The target is endonuclease YncB (thermonuclease family) from Sphingomonadales.

Target sequence: MKKWTCLLAATLGFAAPLAIPDGSFASSPLPDTARARFDVCAPGPRVTCVVDGDTFWLEGTKIRIADINTPETSQPGCAAEAELGKRATRRLVELLNAGPFALEANGRETDRYGRALRVVTRKGRSLGAILEAEGLAEHWKGRRSDWCA

Starting minibinder: MTYIERMMEAHGLSPEALIAFFRRFAAAESPEARALVERYIAAGMGPDDFQDLYDDLRDEPGVDREAFRRRFREFARRLSQ

Computed backbone of the complex, before any changes:
């Protein structure tokens, strides 16, 4: 079972909202069938937890949220970036825990390192867009944002 | 791309070299740091785990974060021959 075939294994009846048979899978919102209990990642190998505002683990899969960039928490360029990154991280925990959500491929399925690239939606609306509206993320523009300027 | 991924590309760092660095640093630091590194290795390190281990080891109680970052950069520069 490879990266591309995981989409086929994701059935509507088993909380895998990846494909809808009626040829609507390119443009229609997927049902909100993903759910889990998230915390900020503790030290050690990860299964289900939030790494930072644009990266989380779900059931052993590391997911990069494709439509946003959030402040860096590993090597922030300044104290302001570090603080915003912590806020974005806690906010993503809250958003993911608030109810079921969907994981939508939006272009590329994986990055060059094989991490899953997904837009996270609830009722067809991007959770990343909520972080953007709150000043905790920027829309992804192909490069890192400068959070210290 | 994560910081560790950028450093691996920029300096030609192999997974094996990274694991060796983490083991050496942790062994000199504390039994808890060593246990942390060994938990990652025992679980099987994939590409996604190197950034996580870097962050966890940097943030381990008692670790001087600035010294850790400096030691990592020095390690990376030595291997970019």
């Amino acid at each position: 079972m490879k990266k591309w075939t995981c989409l086929l294994a994701a059935t509507l009846g088993f909380a895998a909202p990846l494909a809808i048979p009626d040829g609507s899978f390119a443009s229609s919102p997927l049902p909100d069938t993903a759910r889990a209990r998230f915390d900020v990642c503790a030290p050690g190998p990860r299964v289900t937890c939030v790494v930072d505002g644009d990266t989380f683990w779900l059931e052993g899969t590391k997911i990069r949220i494709a439509d946003i960039n959030t402040p860096e928490t590993s090597q922030p360029g300044c104290a302001a970036e570090a603080e915003l990154g912590k806020r974005a991280t806690r906010r993503l925990v809250e958003l993911l825990n608030a109810g079921p959500f969907a994981l939508e491929a939006n272009g590329r399925e994986t990055d060059r390192y094989g991490r899953a690239l997904r837009v996270v939606t609830r009722k067809g609306r991007s959770l990343g867009a909520i972080l953007e509206a709150e000043g905790l993320a920027e829309h992804w523009k192909g490069r890192r944002s400068d959070w210290c300027a | 791309m994560t910081y560790i991924e950028r450093m691996m590309e920029a300096h030609g760092l192999s997974p094996e070299a990274l694991i060796a660095f983490f083991r050496r640093f942790a062994a000199a630091e504390s039994p808890e740091a060593r246990a942390l590194v060994e938990r990652y290795i025992a679980a099987g390190m994939g590409p996604d785990d190197f950034q996580d281990l870097y962050d966890d080891l940097r943030d381990e109680p008692g670790v001087d974060r600035e010294a850790f970052r400096r030691r990592f950069r020095e390690f990376a520069r030595r291997l970019s021959q």

All structures and binding effects described here were predicted by computer rather than measured at the bench.

## Mutant 1

The binder swaps Glu9→Asn (helix 1), Leu36→Glu and Tyr40→Gln (helix 3) entered a starting design with no reliable placement on the target. Predicted affinity turned out lower. The mutant could not be placed either, so contacts offered no explanation.

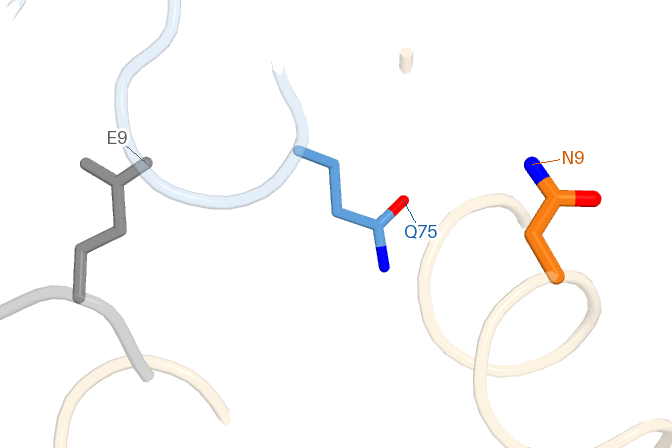
Glu9→Asn near target Gln75, with the old binder overlaid on the new pose (old side chain gray, new orange, target blue). In every panel, a dashed line is a polar contact in that particular model; the discussion ignores those that don't recur across predictions.

## Mutant 2

Glu5→Ala and Glu9→His (helix 1), with Arg69→Leu (helix 5), applied to the same unplaced design, yielded a looser predicted binder. Its position and the cause both remained uncertain.

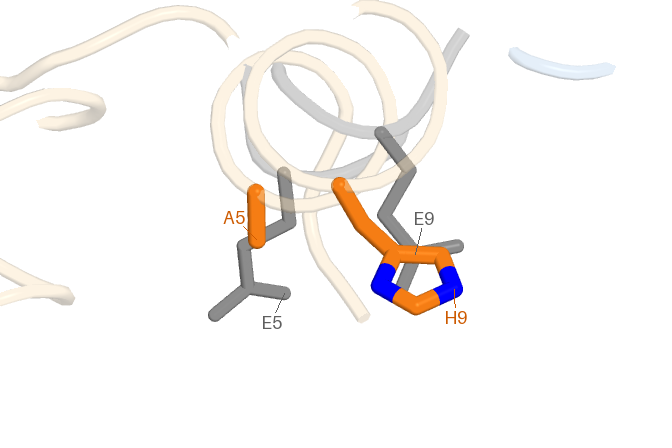
Glu9→His and Glu5→Ala in overlay, with no target residue nearby.

## Mutant 3

Asp48→Gln (helix 4) and Arg69→Thr also replaced residues whose contacts were unknown. This variant showed far better predicted binding and became the current lead, carrying both swaps forward.

Gln48 rested against target Trp57 and Lys62, while its backbone hydrogen-bonded to Lys62 and the backbone of target Tyr113. Thr69 made no lasting contact. A longer, neutral side chain plausibly suited the aromatic ring and lysine stalk, although neither swap was tested alone.

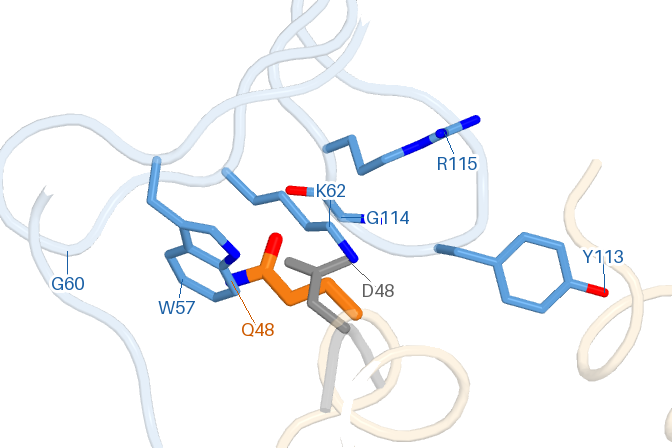
Asp48→Gln beside target Trp57, Lys62 and Tyr113.

## Mutant 4

Glu9→Ala, Arg39→Lys (helix 3) and Gln48→Arg came next. Glu9 had formed a salt bridge with target Arg112 and a hydrogen bond to Tyr113; Arg39 had leaned on target Pro45, and Gln48 on Trp57 and Lys62. Compared with the current lead, the swaps produced far looser predicted binding. No dependable pose remained, perhaps because alanine lost the bridge and Arg48 repelled target Lys62.

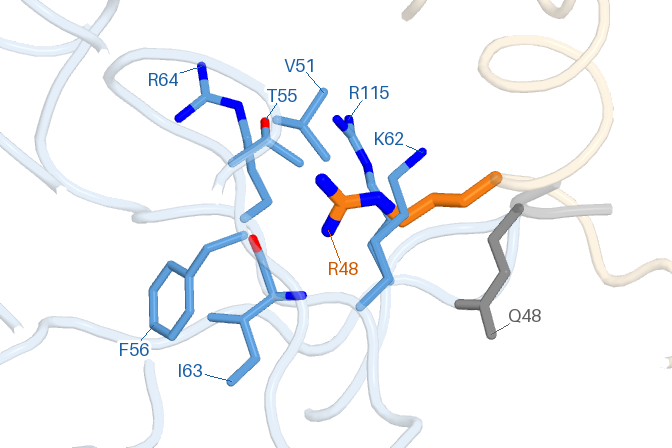
Gln48→Arg, overlaid on the earlier pose near target Lys62, Arg64 and Arg115.

## Mutant 5

Glu5→Pro and Asp49→Ser replaced residues that lay against target Tyr113 and grazed Trp57, respectively. Computed affinity turned out much lower.

Neither new residue held a contact. Binder Tyr3 left target Gln75, and hydrogen bonds from Gln48 and Gln51 to target Lys62 and Ser74 vanished, though Gln48 gained one to Tyr113's backbone. Proline, lacking a backbone amide hydrogen, may have distorted helix 1.

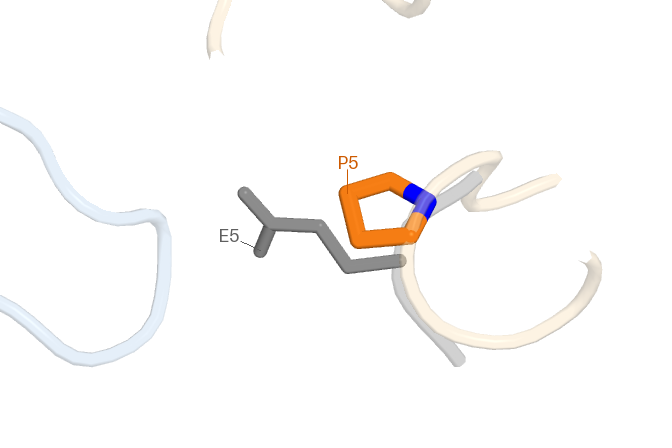
Glu5→Pro in overlay, with no target residue in range.

## Mutant 6

Glu5→Lys, Arg39→Gln and Asp49→Tyr, at positions touching target Tyr113, Pro45 and Trp57, yielded a far looser binder in the model. All three packed against those same partners, and Lys5 gained a salt bridge to target Asp111. However, binder Lys5 and Arg6 sat near target Arg115 and Arg144, so repulsion may have outweighed the gains.

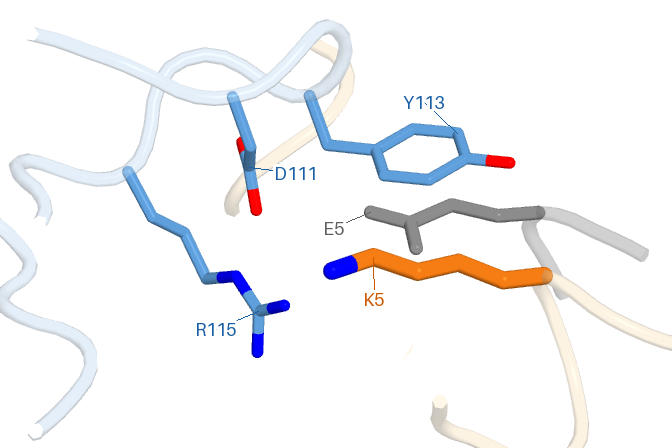
Glu5→Lys among target Asp111, Tyr113 and Arg115.

## Mutant 7

This mutant combined Arg39→Asn, Tyr40→Thr and Asp52→Tyr. Arg39 and Tyr40 had covered target Pro45, with Tyr40 also hydrogen-bonding to the Gly44 backbone. Asp52, on helix 4, had salt-bridged target Arg46 and Lys62 and hydrogen-bonded to Trp57. The variant showed much poorer predicted binding. It lacked a reliable pose, plausibly because both a packing ring and a bridging charge were gone.

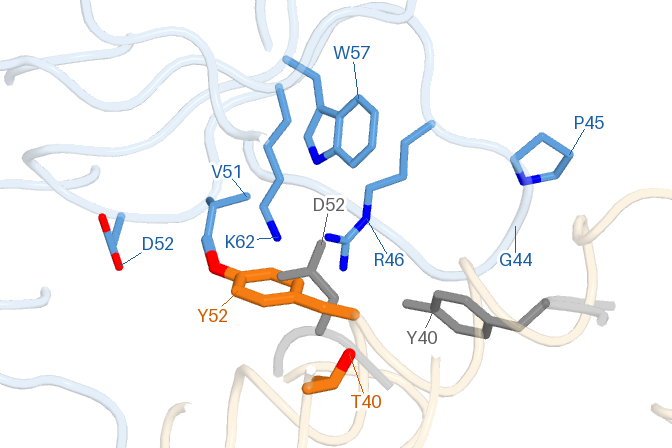
Asp52→Tyr and Tyr40→Thr near target Pro45, Arg46, Trp57 and Lys62.

## Mutant 8

Glu32→Gln (helix 3), Arg39→Ser and Asp49→Ser followed. Glu32 had no steady partner, Arg39 had rested on target Pro45, and Asp49 had brushed Trp57. Together the swaps produced tighter predicted binding, and all three were kept in what became the current lead.

Contacts at these positions stayed alike, but binder Tyr40 gained a hydrogen bond to target Arg46. Trimming neighbouring Arg39 may have let the tyrosine settle, though no swap was isolated.

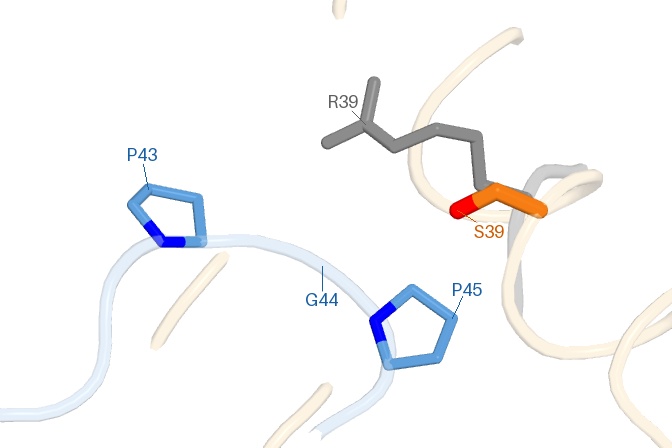
Arg39→Ser beside target Pro43, Gly44 and Pro45.

## Mutant 9

Glu9→Met, Ala43→Leu (helix 3) and Asp52→Ile replaced partners of target Arg112, Pro45 and Lys62, respectively. Predicted affinity turned out far lower. The binder's placement became uncertain; hydrophobic side chains could not replace the salt bridges, and leucine may have crowded Pro45.

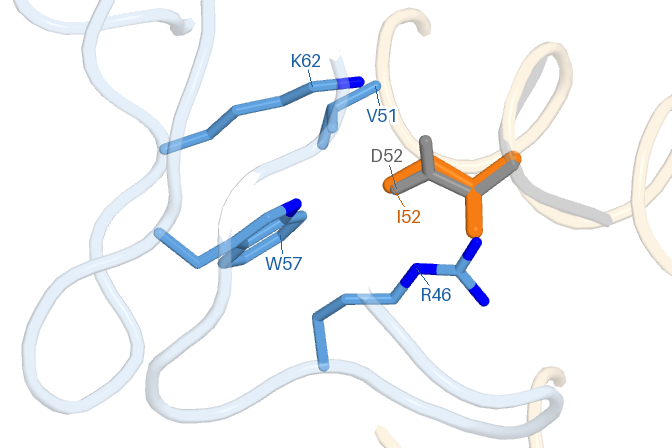
Asp52→Ile, overlaid on the earlier pose near target Arg46, Trp57 and Lys62.

## Mutant 10

Leu36→Asn, Ser39→Val and Tyr40→Trp altered helix 3 where it met the target's Gly44–Arg46 loop. They yielded a looser predicted binder. Asn36 lost a faint contact, while Val39 and Trp40 still packed against the loop. Tyrosine's hydrogen bonds disappeared, as did binder Asp52's bond to target Trp57, suggesting that a larger ring could not replace the hydroxyl.

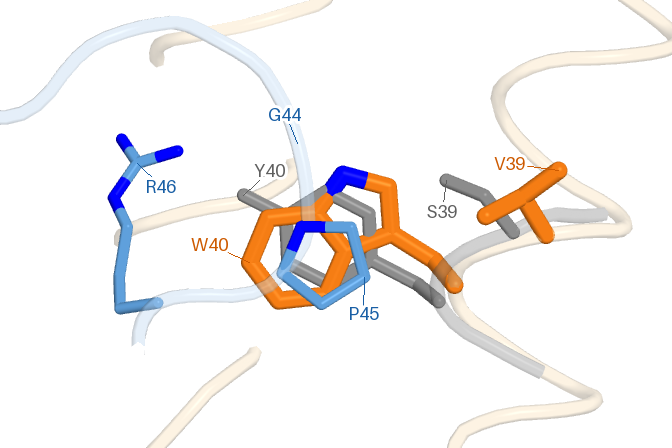
Tyr40→Trp and Ser39→Val against target Gly44, Pro45 and Arg46.

## Mutant 11

Glu5→Arg and Gln48→Asp changed residues lying against target Tyr113 and the Trp57–Lys62 pair. The variant showed far poorer computed binding. No trustworthy pose emerged; positive charge near target Arg115 and lost glutamine packing were both possible causes.

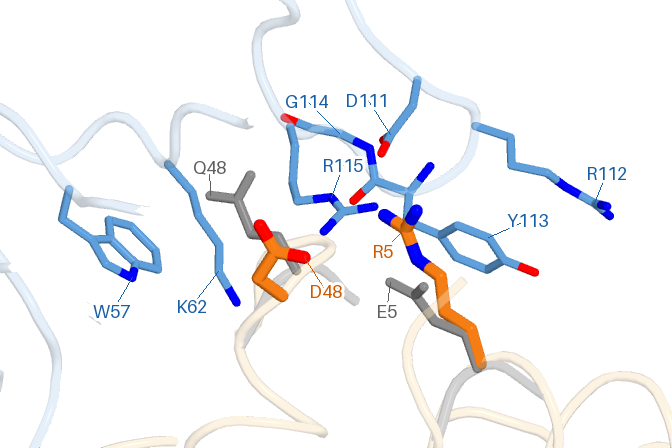
Gln48→Asp and Glu5→Arg, overlaid on the earlier pose near target Trp57, Lys62, Tyr113 and Arg115.

## Mutant 12

Glu9→Ile, Tyr40→Gln and Gln48→Glu replaced partners of target Arg112, the Gly44 loop and Trp57. Against the current lead, they produced much looser predicted binding. The pose was unresolved, probably because separate anchors were disturbed at once.

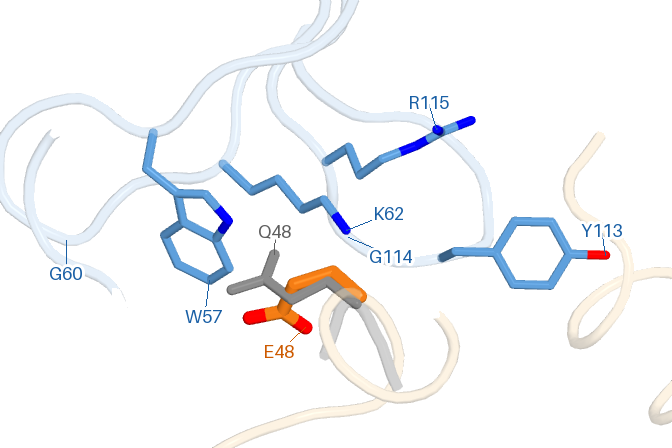
Gln48→Glu near target Trp57, Lys62 and Tyr113.

## Mutant 13

Tyr40→Glu and Gln48→Met revisited two of those anchors, joined by Asp56→His on helix 4. Asp56 had touched target Pro43, hydrogen-bonded to the Gly44 backbone and salt-bridged Arg46. Modelled affinity turned out far lower. The mutant had no clear placement, perhaps because two grips on the same loop were lost.

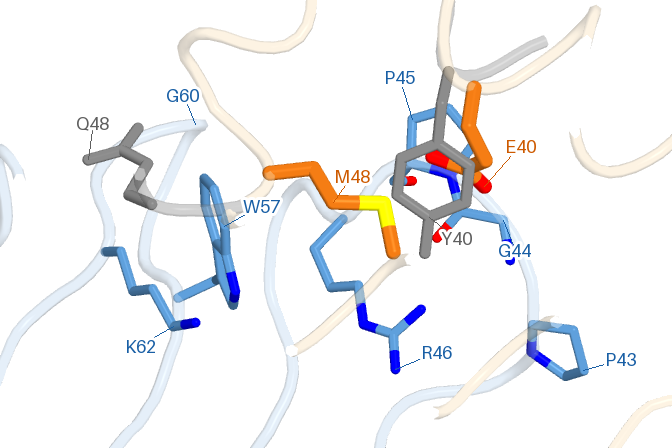
Gln48→Met and Tyr40→Glu, overlaid on the earlier pose near target Pro45, Arg46, Trp57 and Lys62.

## Mutant 14

Thr2→Val, in the binder's opening loop, accompanied Asp56→Ile. Thr2 had only skimmed target Arg115, whereas Asp56 had held the Pro43–Arg46 loop. The pair yielded a much looser predicted binder. With no convincing pose, the loss of aspartate's polar contacts was the likelier, though unproven, cause.

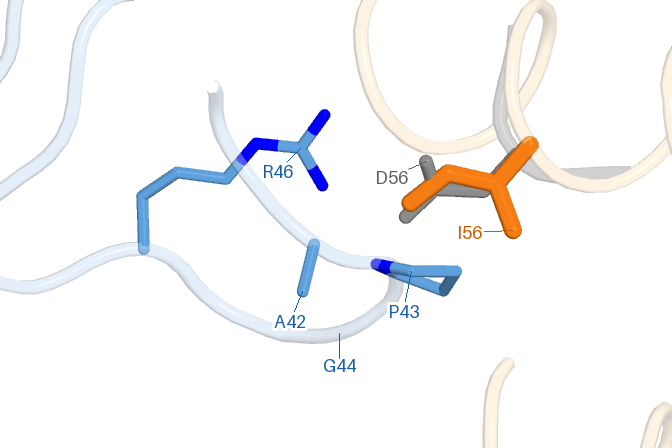
Asp56→Ile, overlaid on the earlier pose near target Pro43, Gly44 and Arg46.

## Mutant 15

Tyr3→Phe (helix 1), Asp55→Asn (helix 4) and Asp56→Ser changed residues that had packed against target Gln75, hydrogen-bonded to Ser74 and paired with Arg46. The variant showed far poorer predicted binding. It could not be positioned reliably; serine was probably too short and neutral to stand in for Asp56, though the other swaps may have contributed.

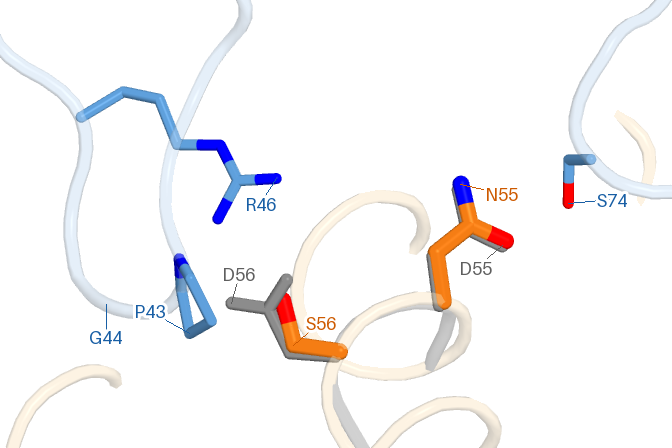
Asp56→Ser and Asp55→Asn, overlaid on the earlier pose near target Arg46 and Ser74.

## Mutant 16

Ser39→Arg and Gln48→Asp restored starting residues at positions contacting target Pro45 and the Trp57–Lys62 pair. Relative to the current lead, they produced far looser computed binding.

Arg39 still met Pro45. Asp48 kept only its backbone bond to Lys62, losing the packing and the link to target Tyr113. Since mutant 3 had accommodated Arg39, this pointed to Gln48 as the greater loss.

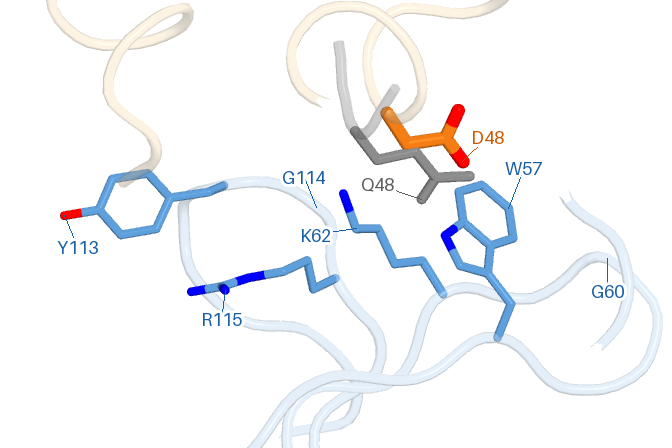
Gln48→Asp beside target Trp57, Lys62 and Tyr113.

## Mutant 17

Thr2→Ile, Glu9→Asn and Asp56→Glu altered a glancing contact with target Arg115 and the salt bridges to Arg112 and Arg46. Predicted affinity turned out much lower. The pose became unreliable although position 56 stayed acidic, so its length may have mattered, or the loss of Glu9's charge, or both.

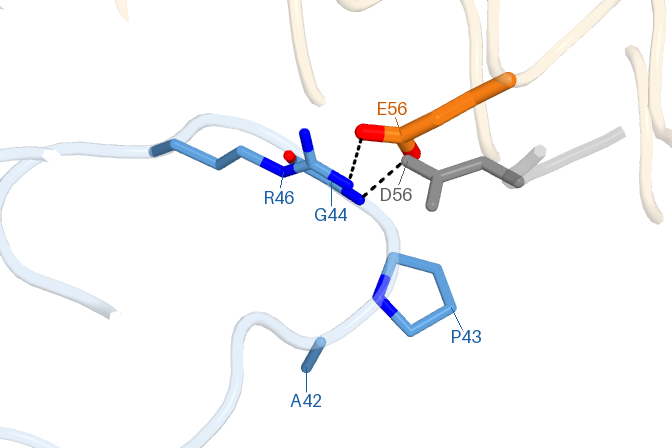
Asp56→Glu near target Pro43, Gly44 and Arg46.

## Mutant 18

Met1→Pro, Glu9→Met and Ser39→Leu replaced residues contacting target Tyr113, Arg112 and Pro45. They yielded a looser predicted binder. Pro1 lost its contact, Leu39 kept Pro45, and Met9 lay against Arg112 without glutamate's salt bridge or hydrogen bond. Packing apparently compensated only in part.

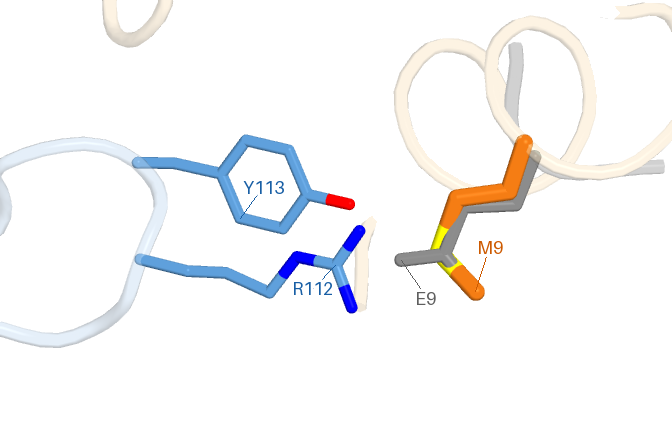
Glu9→Met beside target Arg112 and Tyr113.

## What the predictions favored

The best design was mutant 8, with far better predicted binding than the start and a confidently modelled interface. It carried Glu32→Gln, Arg39→Ser, Asp48→Gln, Asp49→Ser and Arg69→Thr.

Final sequence: MTYIERMMEAHGLSPEALIAFFRRFAAAESPQARALVESYIAAGMGPQSFQDLYDDLRDEPGVDREAFTRRFREFARRLSQ

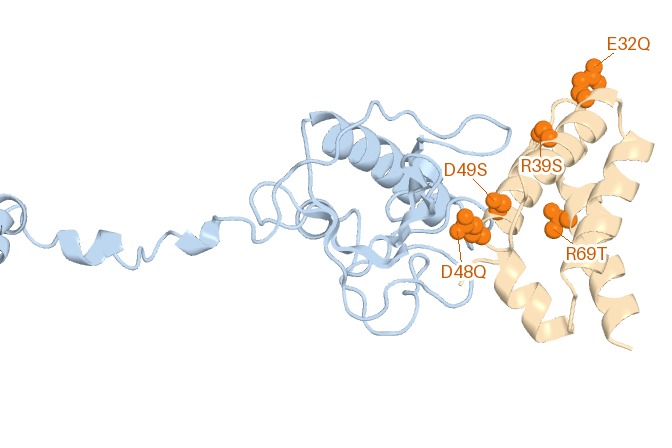
The final complex, target pale blue and binder pale orange, with side chains changed from the start as orange spheres.

On binder helix 4, the predictions favored neutral Gln48 against target Trp57 and Lys62, and the short acids Asp52 and Asp56 facing target Lys62 and Arg46. Binder Gln51, Tyr54, Asp55 and Arg58 added hydrogen bonds to target Ser74 and Gln75.

On helix 3, they favored Tyr40's ring and hydroxyl at the target's Gly44–Arg46 loop, flanked by small Ser39 and Ala43. On helix 1, they favored acidic Glu9 opposite target Arg112, with Glu5 and nearby Met1 against target Tyr113.

Because swaps always came in groups, these preferences were inferred. The changes to avoid appeared to be proline or positive charge at binder position 5, either charge at 48, replacement of Tyr40, and removal of the acids at 9, 52 and 56.